An arginine stands partway along a leucine-rich helix of the target, a cyclic nucleotide-binding domain-containing protein from Xanthobacter. The binder, a 67-residue miniprotein of three helices, meets this arginine with its second and third helices.

Target sequence: MSIEDEARTLARIPMFRDLEPSQLRLLAFSASRLDVAAGDVLFHQGDVPDAAYVVLDGTAVIEVAAGGAAHEVARLGRDTVVGEMGVLTGEPRTATVRAGDPMSVLRIETDLFLSLLDKTPSLARSVLRDLAMRLQQTTQALVRARG

Starting binder sequence: MSLEELIKKFLSASPSEQRKYLIEIVKKLLKLIADLSAAIIAELRARDPDSEESKELVRKIDINAFR

Backbone model:
């Protein structure tokens, strides 16, 4: 997959959608492409975050252990970002991410992500917008549950 | 510091201070989403744990909490 293809993937992600084309190419160039075999773990619950990941192909399986055995809680396909909020907060990973099938990712190191954030006010706004939307959707789920 | 106070500080901060406030805002929002998600899932499981509607709603909530 070329840098141009990776930059096109980044442009489809809502968080990065408002970046200039040159910023998207620089981000794709500066990130690392990794192939993850089916069943292999990208990061474990409890790990200290060191990167965010963009799924280029395949499936990320999100698992959480609470009081014992891990359970699958979600699956995310291509054009999604995982682990970006931990990069911002520095707090331990809240879930394990495993490849459900062979997966390729762009790895965006913490320093790279934070540097982009410092240079790009629209990215900071996109982070807040994403969280506001998640909260709104979760609140709407509560209304449905009680309705 | 309240979320409202943090947002006001973030919006008025210099570039060198903005990240600090953004991180605190993100922490508070993630905690709120996680706490609310846990409460909703517990309520759904108490009411109708086996329905496909409840399972799908739990799935959507988990994506928002862990995405």
């Amino acid at each position: 997959m070329s840098i141009e293809d990776e930059a096109r993937t980044l442009a489809r992600i809502p968080m990065f959608r408002d970046l200039e084309p040159s910023q998207l190419r620089l981000l794709a160039f500066s990130a690392s492409r990794l192939d993850v075999a089916a069943g292999d773990v990208l990061f474990h619950q409890g790990d200290v975050p060191d990167a965010a990941y963009v799924v280029l192909d395949g499936t990320a399986v999100i698992e959480v252990a609470a009081g014992g055995a891990a359970h699958e809680v979600a699956r995310l396909g291509r054009d999604t970002v995982v682990g970006e909020m931990g990069v911002l907060t520095g707090e331990p990973r809240t879930a394990t991410v495993r490849a459900g099938d062979p997966m390729s990712v762009l790895r965006i190191e913490t320093d790279l992500f934070l540097s982009l954030l410092d240079k790009t006010p629209s990215l900071a706004r996109s982070v807040l917008r994403d969280l506001a939307m998640r909260l709104q959707q979760t609140t709407q789920a509560l209304v449905r549950a009680r309705g | 510091m309240s979320l409202e106070e943090l947002i006001k500080k973030f919006l008025s901060a210099s570039p060198s201070e903005q990240r600090k406030y953004l991180i605190e805002i993100v922490k508070k929002l993630l905690k709120l989403i996680a706490d609310l998600s846990a409460a909703i899932i517990a309520e759904l499981r108490a009411r109708d744990p086996d329905s496909e509607e409840s399972k799908e709603l739990v799935r959507k909530i988990d994506i928002n909490a862990f995405r």

The binder's helix 2 runs from a hydrophobic patch around target L128, past that arginine, R134, to target R146. Helix 3 returns toward the strands carrying target V64 and V73. All structures and binding effects described here, however plausible, are computed rather than measured.

Each trial makes replacements in the parent, the best design so far, and they carry forward only where stated. Replacements are always in the binder, and residues numbered above 67 always belong to the target.

## Trial 1

I40→R replaces a helix 2 isoleucine that rests against target T138 and L142. The replacement is predicted to render the binder less potent. The arginine reaches A141, L142 and A145 and hydrogen-bonds to the A141 backbone, but binder L36 loses T138 and T139. A long, charged side chain probably fits this largely nonpolar surface poorly.

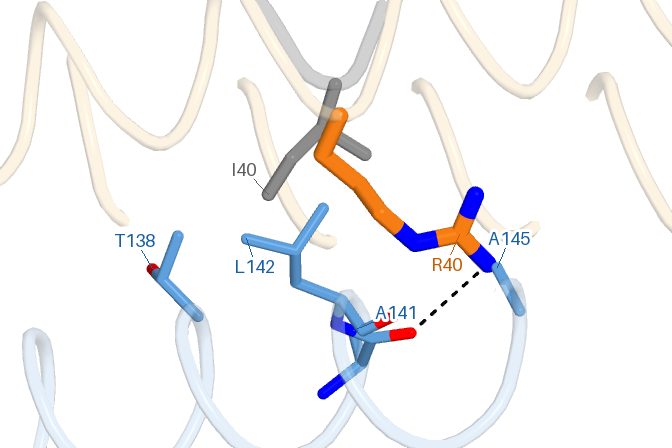
I40→R beside T138, A141, L142 and A145, with the old side chain gray, the new one orange and target residues blue. The close-ups each come from a single predicted structure, whose polar contacts are dashed; only those that persist from model to model count as bonds in the text.

## Trial 2

R19→Y and D62→L accompany I40→R. Binder R19 touches target L114 and forms a salt bridge with D118, D62 touches V73, and I40 meets T138 and L142. For binding, the set is predicted to be strongly detrimental. Y19 lies against L114, L117 and D118, L62 keeps V73, and R40 sits as before. The lost salt bridge may explain why this fares worse than I40→R alone, though D62→L could contribute.

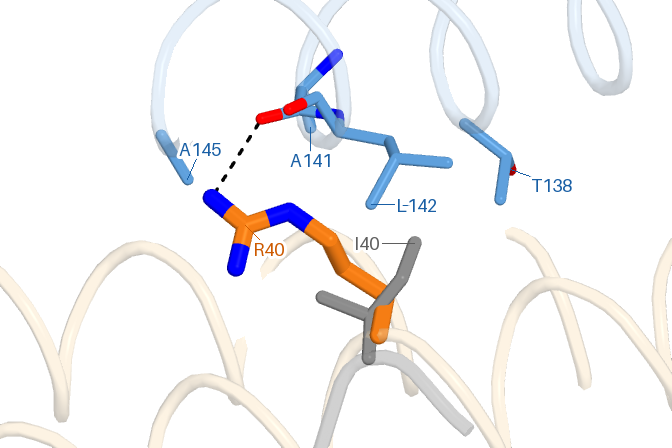
I40→R near target T138, A141, L142 and A145.

## Trial 3

L32→M and I33→F alter mid-helix 2, where both old residues touch target L135 and I33 also meets R134. R67→D replaces the terminal arginine, which touches L76 and pairs with D130. Taken together, they appear to disfavor modelled binding strongly. No reliable placement emerges, so new contacts are unknown. Repulsion between D67 and target D130 is one possibility, and crowding by F33 another.

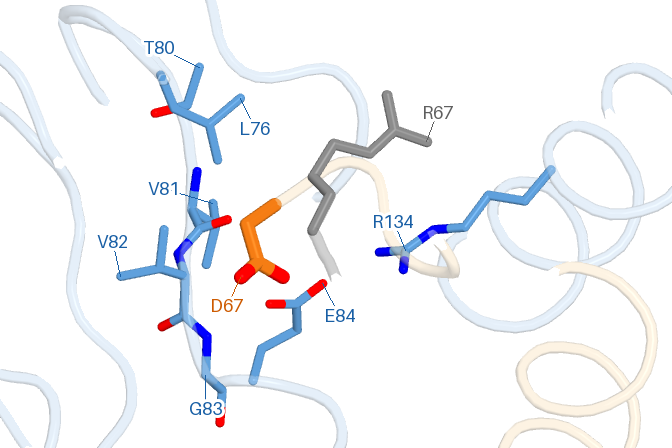
R67→D laid onto the parent's pose, near target L76, V82, E84 and R134.

## Trial 4

K27→Y replaces a helix 2 lysine lying against target T89 and E91. With this replacement, the binder is predicted to bind more loosely. The tyrosine retains only E91, and two contacts farther along helix 2 disappear. A flexible, positive side chain probably suits this acidic loop better than a ring.

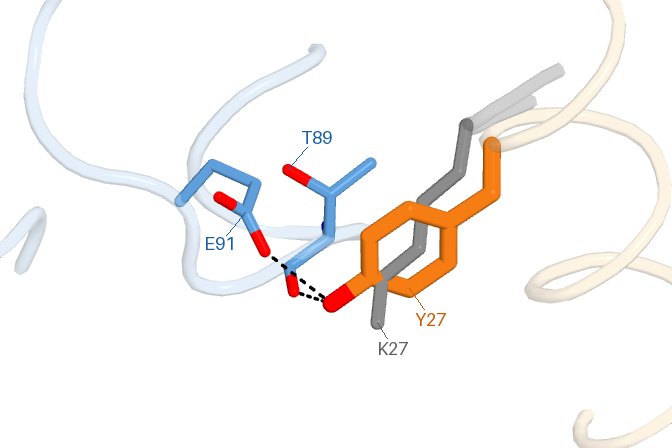
K27→Y beside target T89 and E91.

## Trial 5

I33→F, L36→Y and I40→E change successive turns of helix 2, which contact target R134 and L135, T138 and T139, and T138 and L142, respectively. Here, predicted binding suffers greatly. The complex cannot be modelled with confidence. Two added rings and a charge may overload the junction between the helices, but no single cause is isolated.

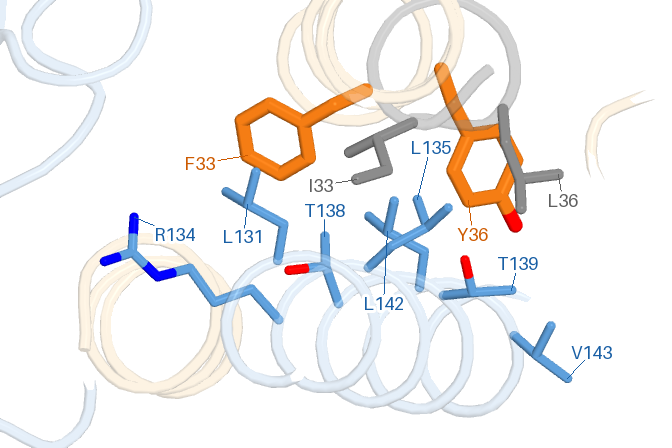
I33→F and L36→Y near target R134, L135, T138 and T139.

## Trial 6

L36→W enlarges the leucine that touches target T138 and T139. One would expect the variant to bind about as tightly as the parent, which is retained. The tryptophan keeps T139 and trades T138 for L142. The position apparently has room for bulk but gains nothing from it.

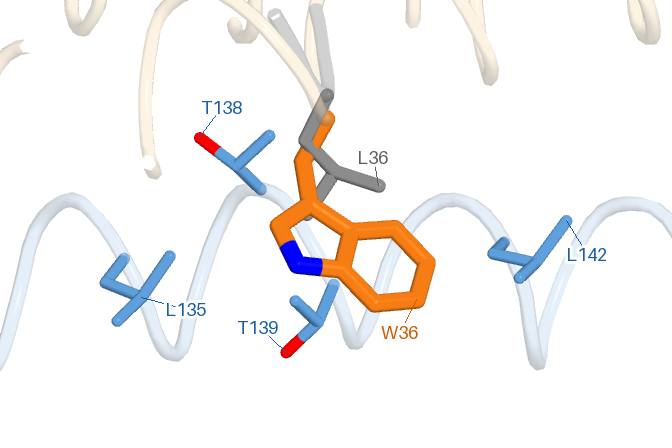
L36→W beside target T138, T139 and L142.

## Trial 7

R19→V, N64→A and F66→L span both ends of the interface. Binder R19 pairs with target D118, N64 hydrogen-bonds to Q137 and, through its backbone, to R134, and F66 contacts target V64 and V73. The replacements are predicted to render the binder far less potent. No dependable pose results. Losing a salt bridge, a hydrogen-bonding amide and a ring at once plausibly removes too much anchoring.

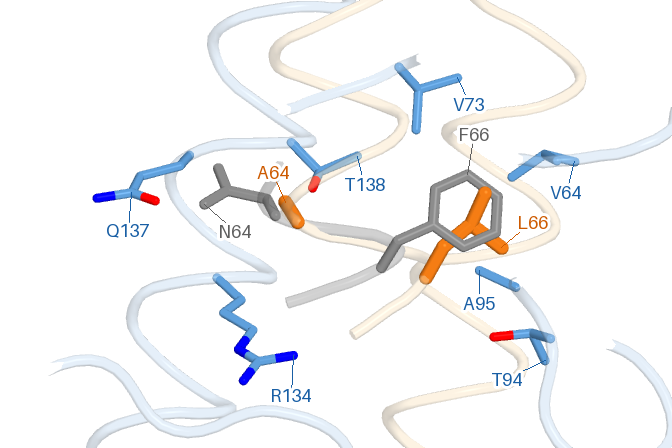
F66→L and N64→A near target V64, V73, R134 and Q137.

## Trial 8

L22→K, I40→L and D62→Y are combined. Binder L22 sits among target L117, A124 and L128, I40 meets T138 and L142, and D62 touches V73. For binding, the combination is computed to be strongly detrimental. L40 shifts to A141 and L142, and Y62 adds target V64. K22 abandons the hydrophobic patch to hydrogen-bond with the D118 backbone, making it the likeliest, though unproven, cause.

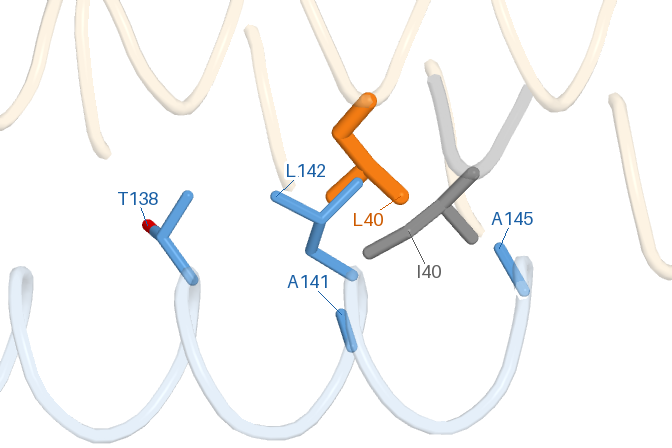
I40→L beside target T138, A141 and L142.

## Trial 9

D62→N converts the helix 3 aspartate touching target V73 into its amide. Taken on its own, it appears to favor predicted binding, and the variant becomes the parent. N62 keeps V73, while binder I63 gains L76, F66 gains A95 and L22 gains L88. Removing a charge beside nonpolar strand residues may let the binder's tail settle more closely.

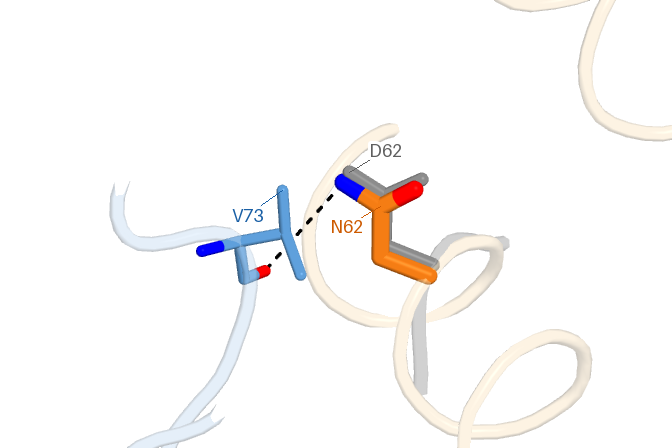
D62→N beside target V73.

## Trial 10

V26→W enlarges a helix 2 valine that contacts target L88, T89 and L131. With tryptophan in place, the binder is expected to bind more loosely. The ring reaches widely, adding M85, L117, V127 and L128, yet binder F10 loses A124 and L128, and L22 loses L88. It seems to gain its contacts by displacing its neighbors.

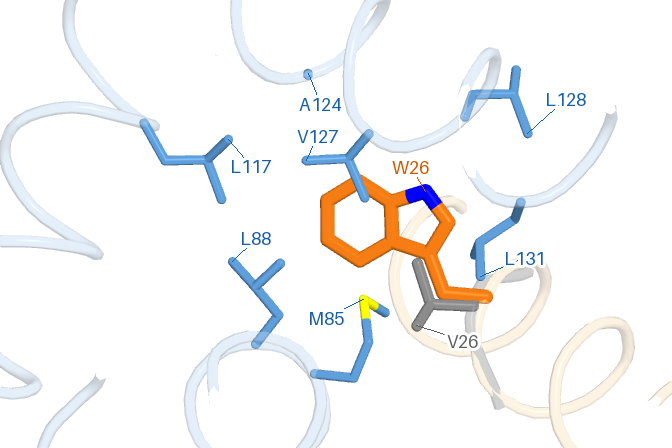
V26→W among target M85, L88, L117, V127, L128 and L131.

## Trial 11

A39→E, I40→V and K60→M are made together. Binder A39 has no consistent partner, I40 meets target T138 and L142, and K60 lies near the like-charged R144. On this occasion predicted binding improves, and all three enter the parent. E39 touches L142 and forms a salt bridge with R146, V40 contacts A141 and L142, and M60 rests on Q137. Better charge matching is a likely reason, although the individual contributions are not separated.

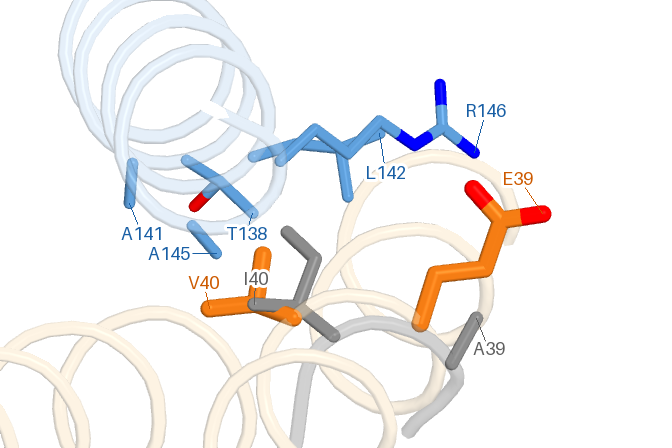
I40→V and A39→E near target A141, L142 and R146.

## Trial 12

L22→R replaces the leucine lodged among target L117, A124 and L128. One would expect this variant to bind more weakly than the parent. The arginine keeps L117 and forms a salt bridge with D118, but gives up A124 and L128, and binder F10 and I25 also lose L128. As with lysine, a polar contact at the rim apparently cannot repay leaving the hydrophobic patch.

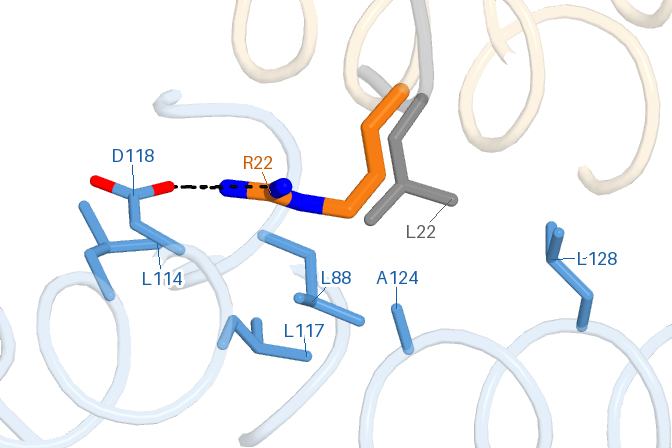
L22→R near target L117, D118, A124 and L128.

## Trial 13

V26→A, R59→Q and I61→V each shorten a side chain. Binder V26 touches target T89 and L131, R59 hydrogen-bonds to the R75 backbone, and I61 contacts T138. The replacements are predicted to render the binder more potent, and all carry forward. A26 and Q59 only graze the target and V61 keeps T138, while binder F10 gains R125 and L22 gains V127. Less bulk at 26 may help those neighbors seat, consistent with the tryptophan result, but the credit cannot be assigned.

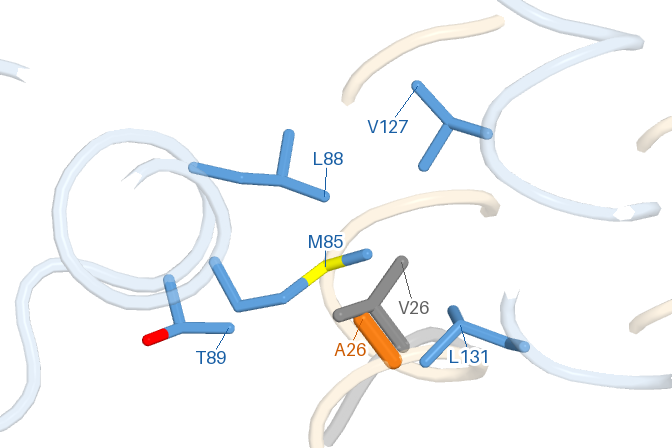
V26→A near target L88, T89 and L131.

## Trial 14

E53→L replaces a helix 3 glutamate that forms a salt bridge with target R144. For binding, the replacement is predicted to be neutral, so E53 stays. The leucine scarcely reaches R144. This peripheral ion pair probably contributes little, as is common where water competes for the charges.

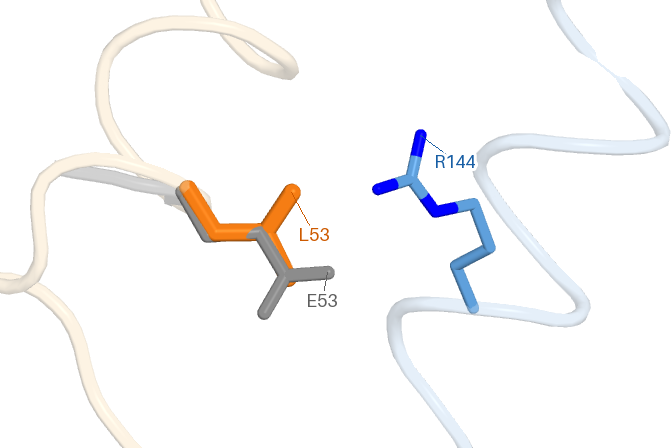
E53→L beside target R144.

## Trial 15

L22→F, L36→A and E43→I all lie on helix 2. Binder L22 contacts target L88, L117, A124, V127 and L128, L36 now only brushes the target, and E43 touches A145 and pairs with R146. Taken together, they appear to disfavor modelled binding. F22 keeps the leucine's partners, A36 remains marginal, and I43 still touches A145 and R146 but cannot form the salt bridge. That loss may be responsible, as may crowding by F22, since nearby binder F10, R19 and I23 each lose a contact.

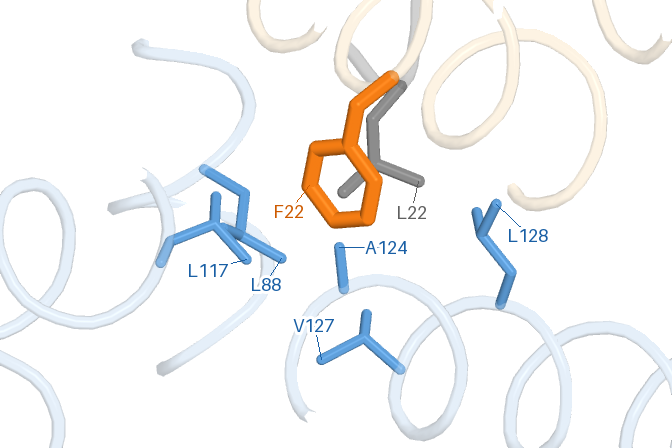
L22→F among target L88, L117, A124, V127 and L128.

## Trial 16

I25→V trims a helix 2 isoleucine in faint contact with target L128. With valine, the binder is predicted to bind much as before, and the parent is unchanged. V25 is similarly marginal, and although binder L22 loses L128, the missing methyl group seems to matter little.

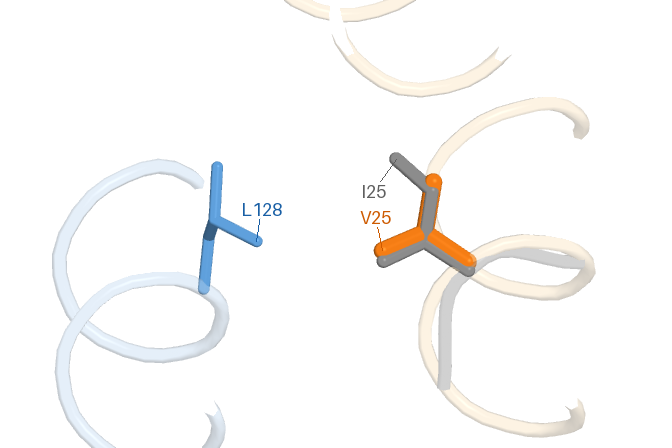
I25→V beside target L128.

## Trial 17

F10→W, R19→F and F66→K affect one residue per helix. Binder F10 covers target A124, R125 and L128, R19 touches L114 and L117 and pairs with D118, and F66 contacts target V64, V73, T94 and A95. Here, predicted binding suffers. W10 retains only L128, K66 retains only target V64, and F19 keeps its neighbors without the salt bridge. Any of these losses could account for the decline.

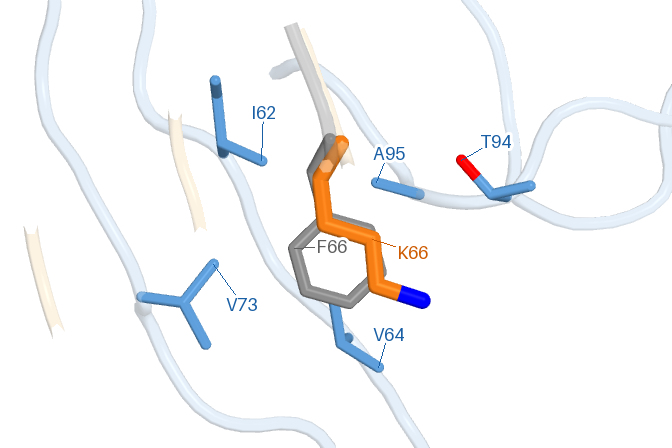
F66→K near target V64, V73, T94 and A95.

## Trial 18

S37→V, E43→D and A65→F are combined. Binder S37 and A65 lightly touch target T138 and T94, respectively, while E43 contacts A145 and pairs with R146. One would expect the variant to bind far more weakly than the parent. V37 meets L142, D43 keeps only the salt bridge, and F65 lies against R134, L135 and T138. Binder L30 loses L131 and L32 loses L135, suggesting that the new ring wedges helix 2 away, though its effect is not isolated.

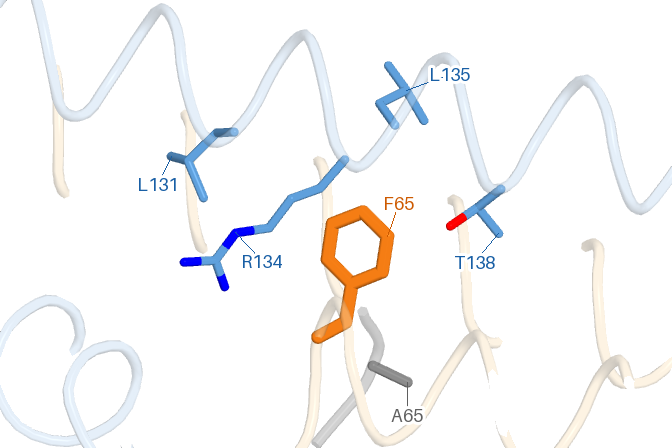
A65→F near target L131, R134, L135 and T138.

## Trial 19

L22→H, L29→P and L30→E replace three helix 2 leucines. L22 fills the patch around target L117 and L128, L29 touches L131, and L30 touches M85 and L131. The replacements are predicted to render the binder far less potent. H22 turns to hydrogen-bond with D118, P29 hardly reaches L131, and E30 keeps only M85. Lost hydrophobic contact and a helix-distorting proline probably both contribute.

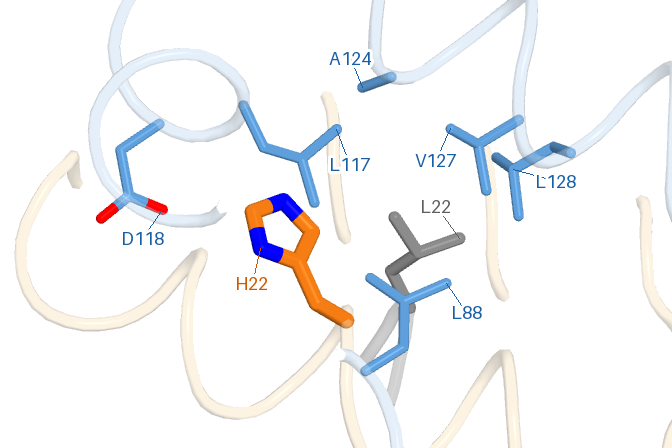
L22→H near target L117, D118, A124 and L128.

## The resulting design

The best design is that of trial 13, carrying V26→A, A39→E, I40→V, R59→Q, K60→M, I61→V and D62→N. It is predicted to bind far better than the starting binder, through a confidently modelled interface.

Final binder sequence: MSLEELIKKFLSASPSEQRKYLIEIAKKLLKLIADLSAEVIAELRARDPDSEESKELVQMVNINAFR

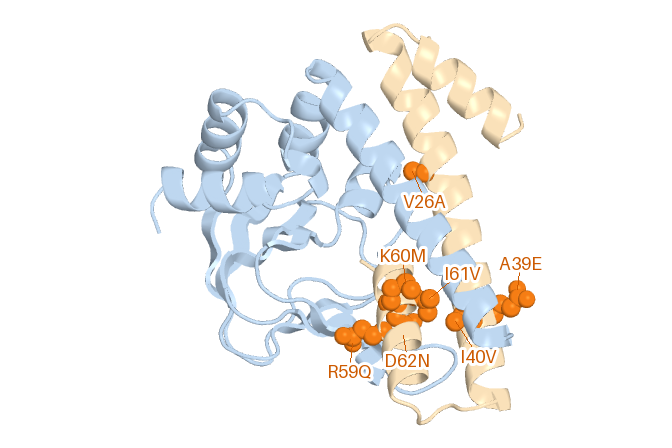
The final complex, with the target pale blue, the binder pale orange and side chains that differ from the start as orange spheres.

The predictions favor a continuous hydrophobic face, with binder F10 and L22 on the patch around target L128, and L29, L30, L32 and I33 along L131 and L135. They favor small side chains at 26 and 40, and tolerate variation at 25, 36 and 53.

At the edges, the favored design matches the target's charges, with binder R19 opposite D118, K27 near E91, and E39 and E43 opposite R146, while an uncharged M60 replaces the lysine near R144. In the tail, a neutral N62 hydrogen-bonds to the V73 backbone, N64 holds R134, Q137 and T138, F66 covers the target's strands, and R67 pairs with E84 and D130. Many of these preferences rest on combined replacements and remain tentative.

The predictions most directly disfavor arginine at 22 or 40, tryptophan at 26 and tyrosine at 27, and less directly a ring at 65 or proline within helix 2. New contacts appear to help only when the surrounding interface stays seated.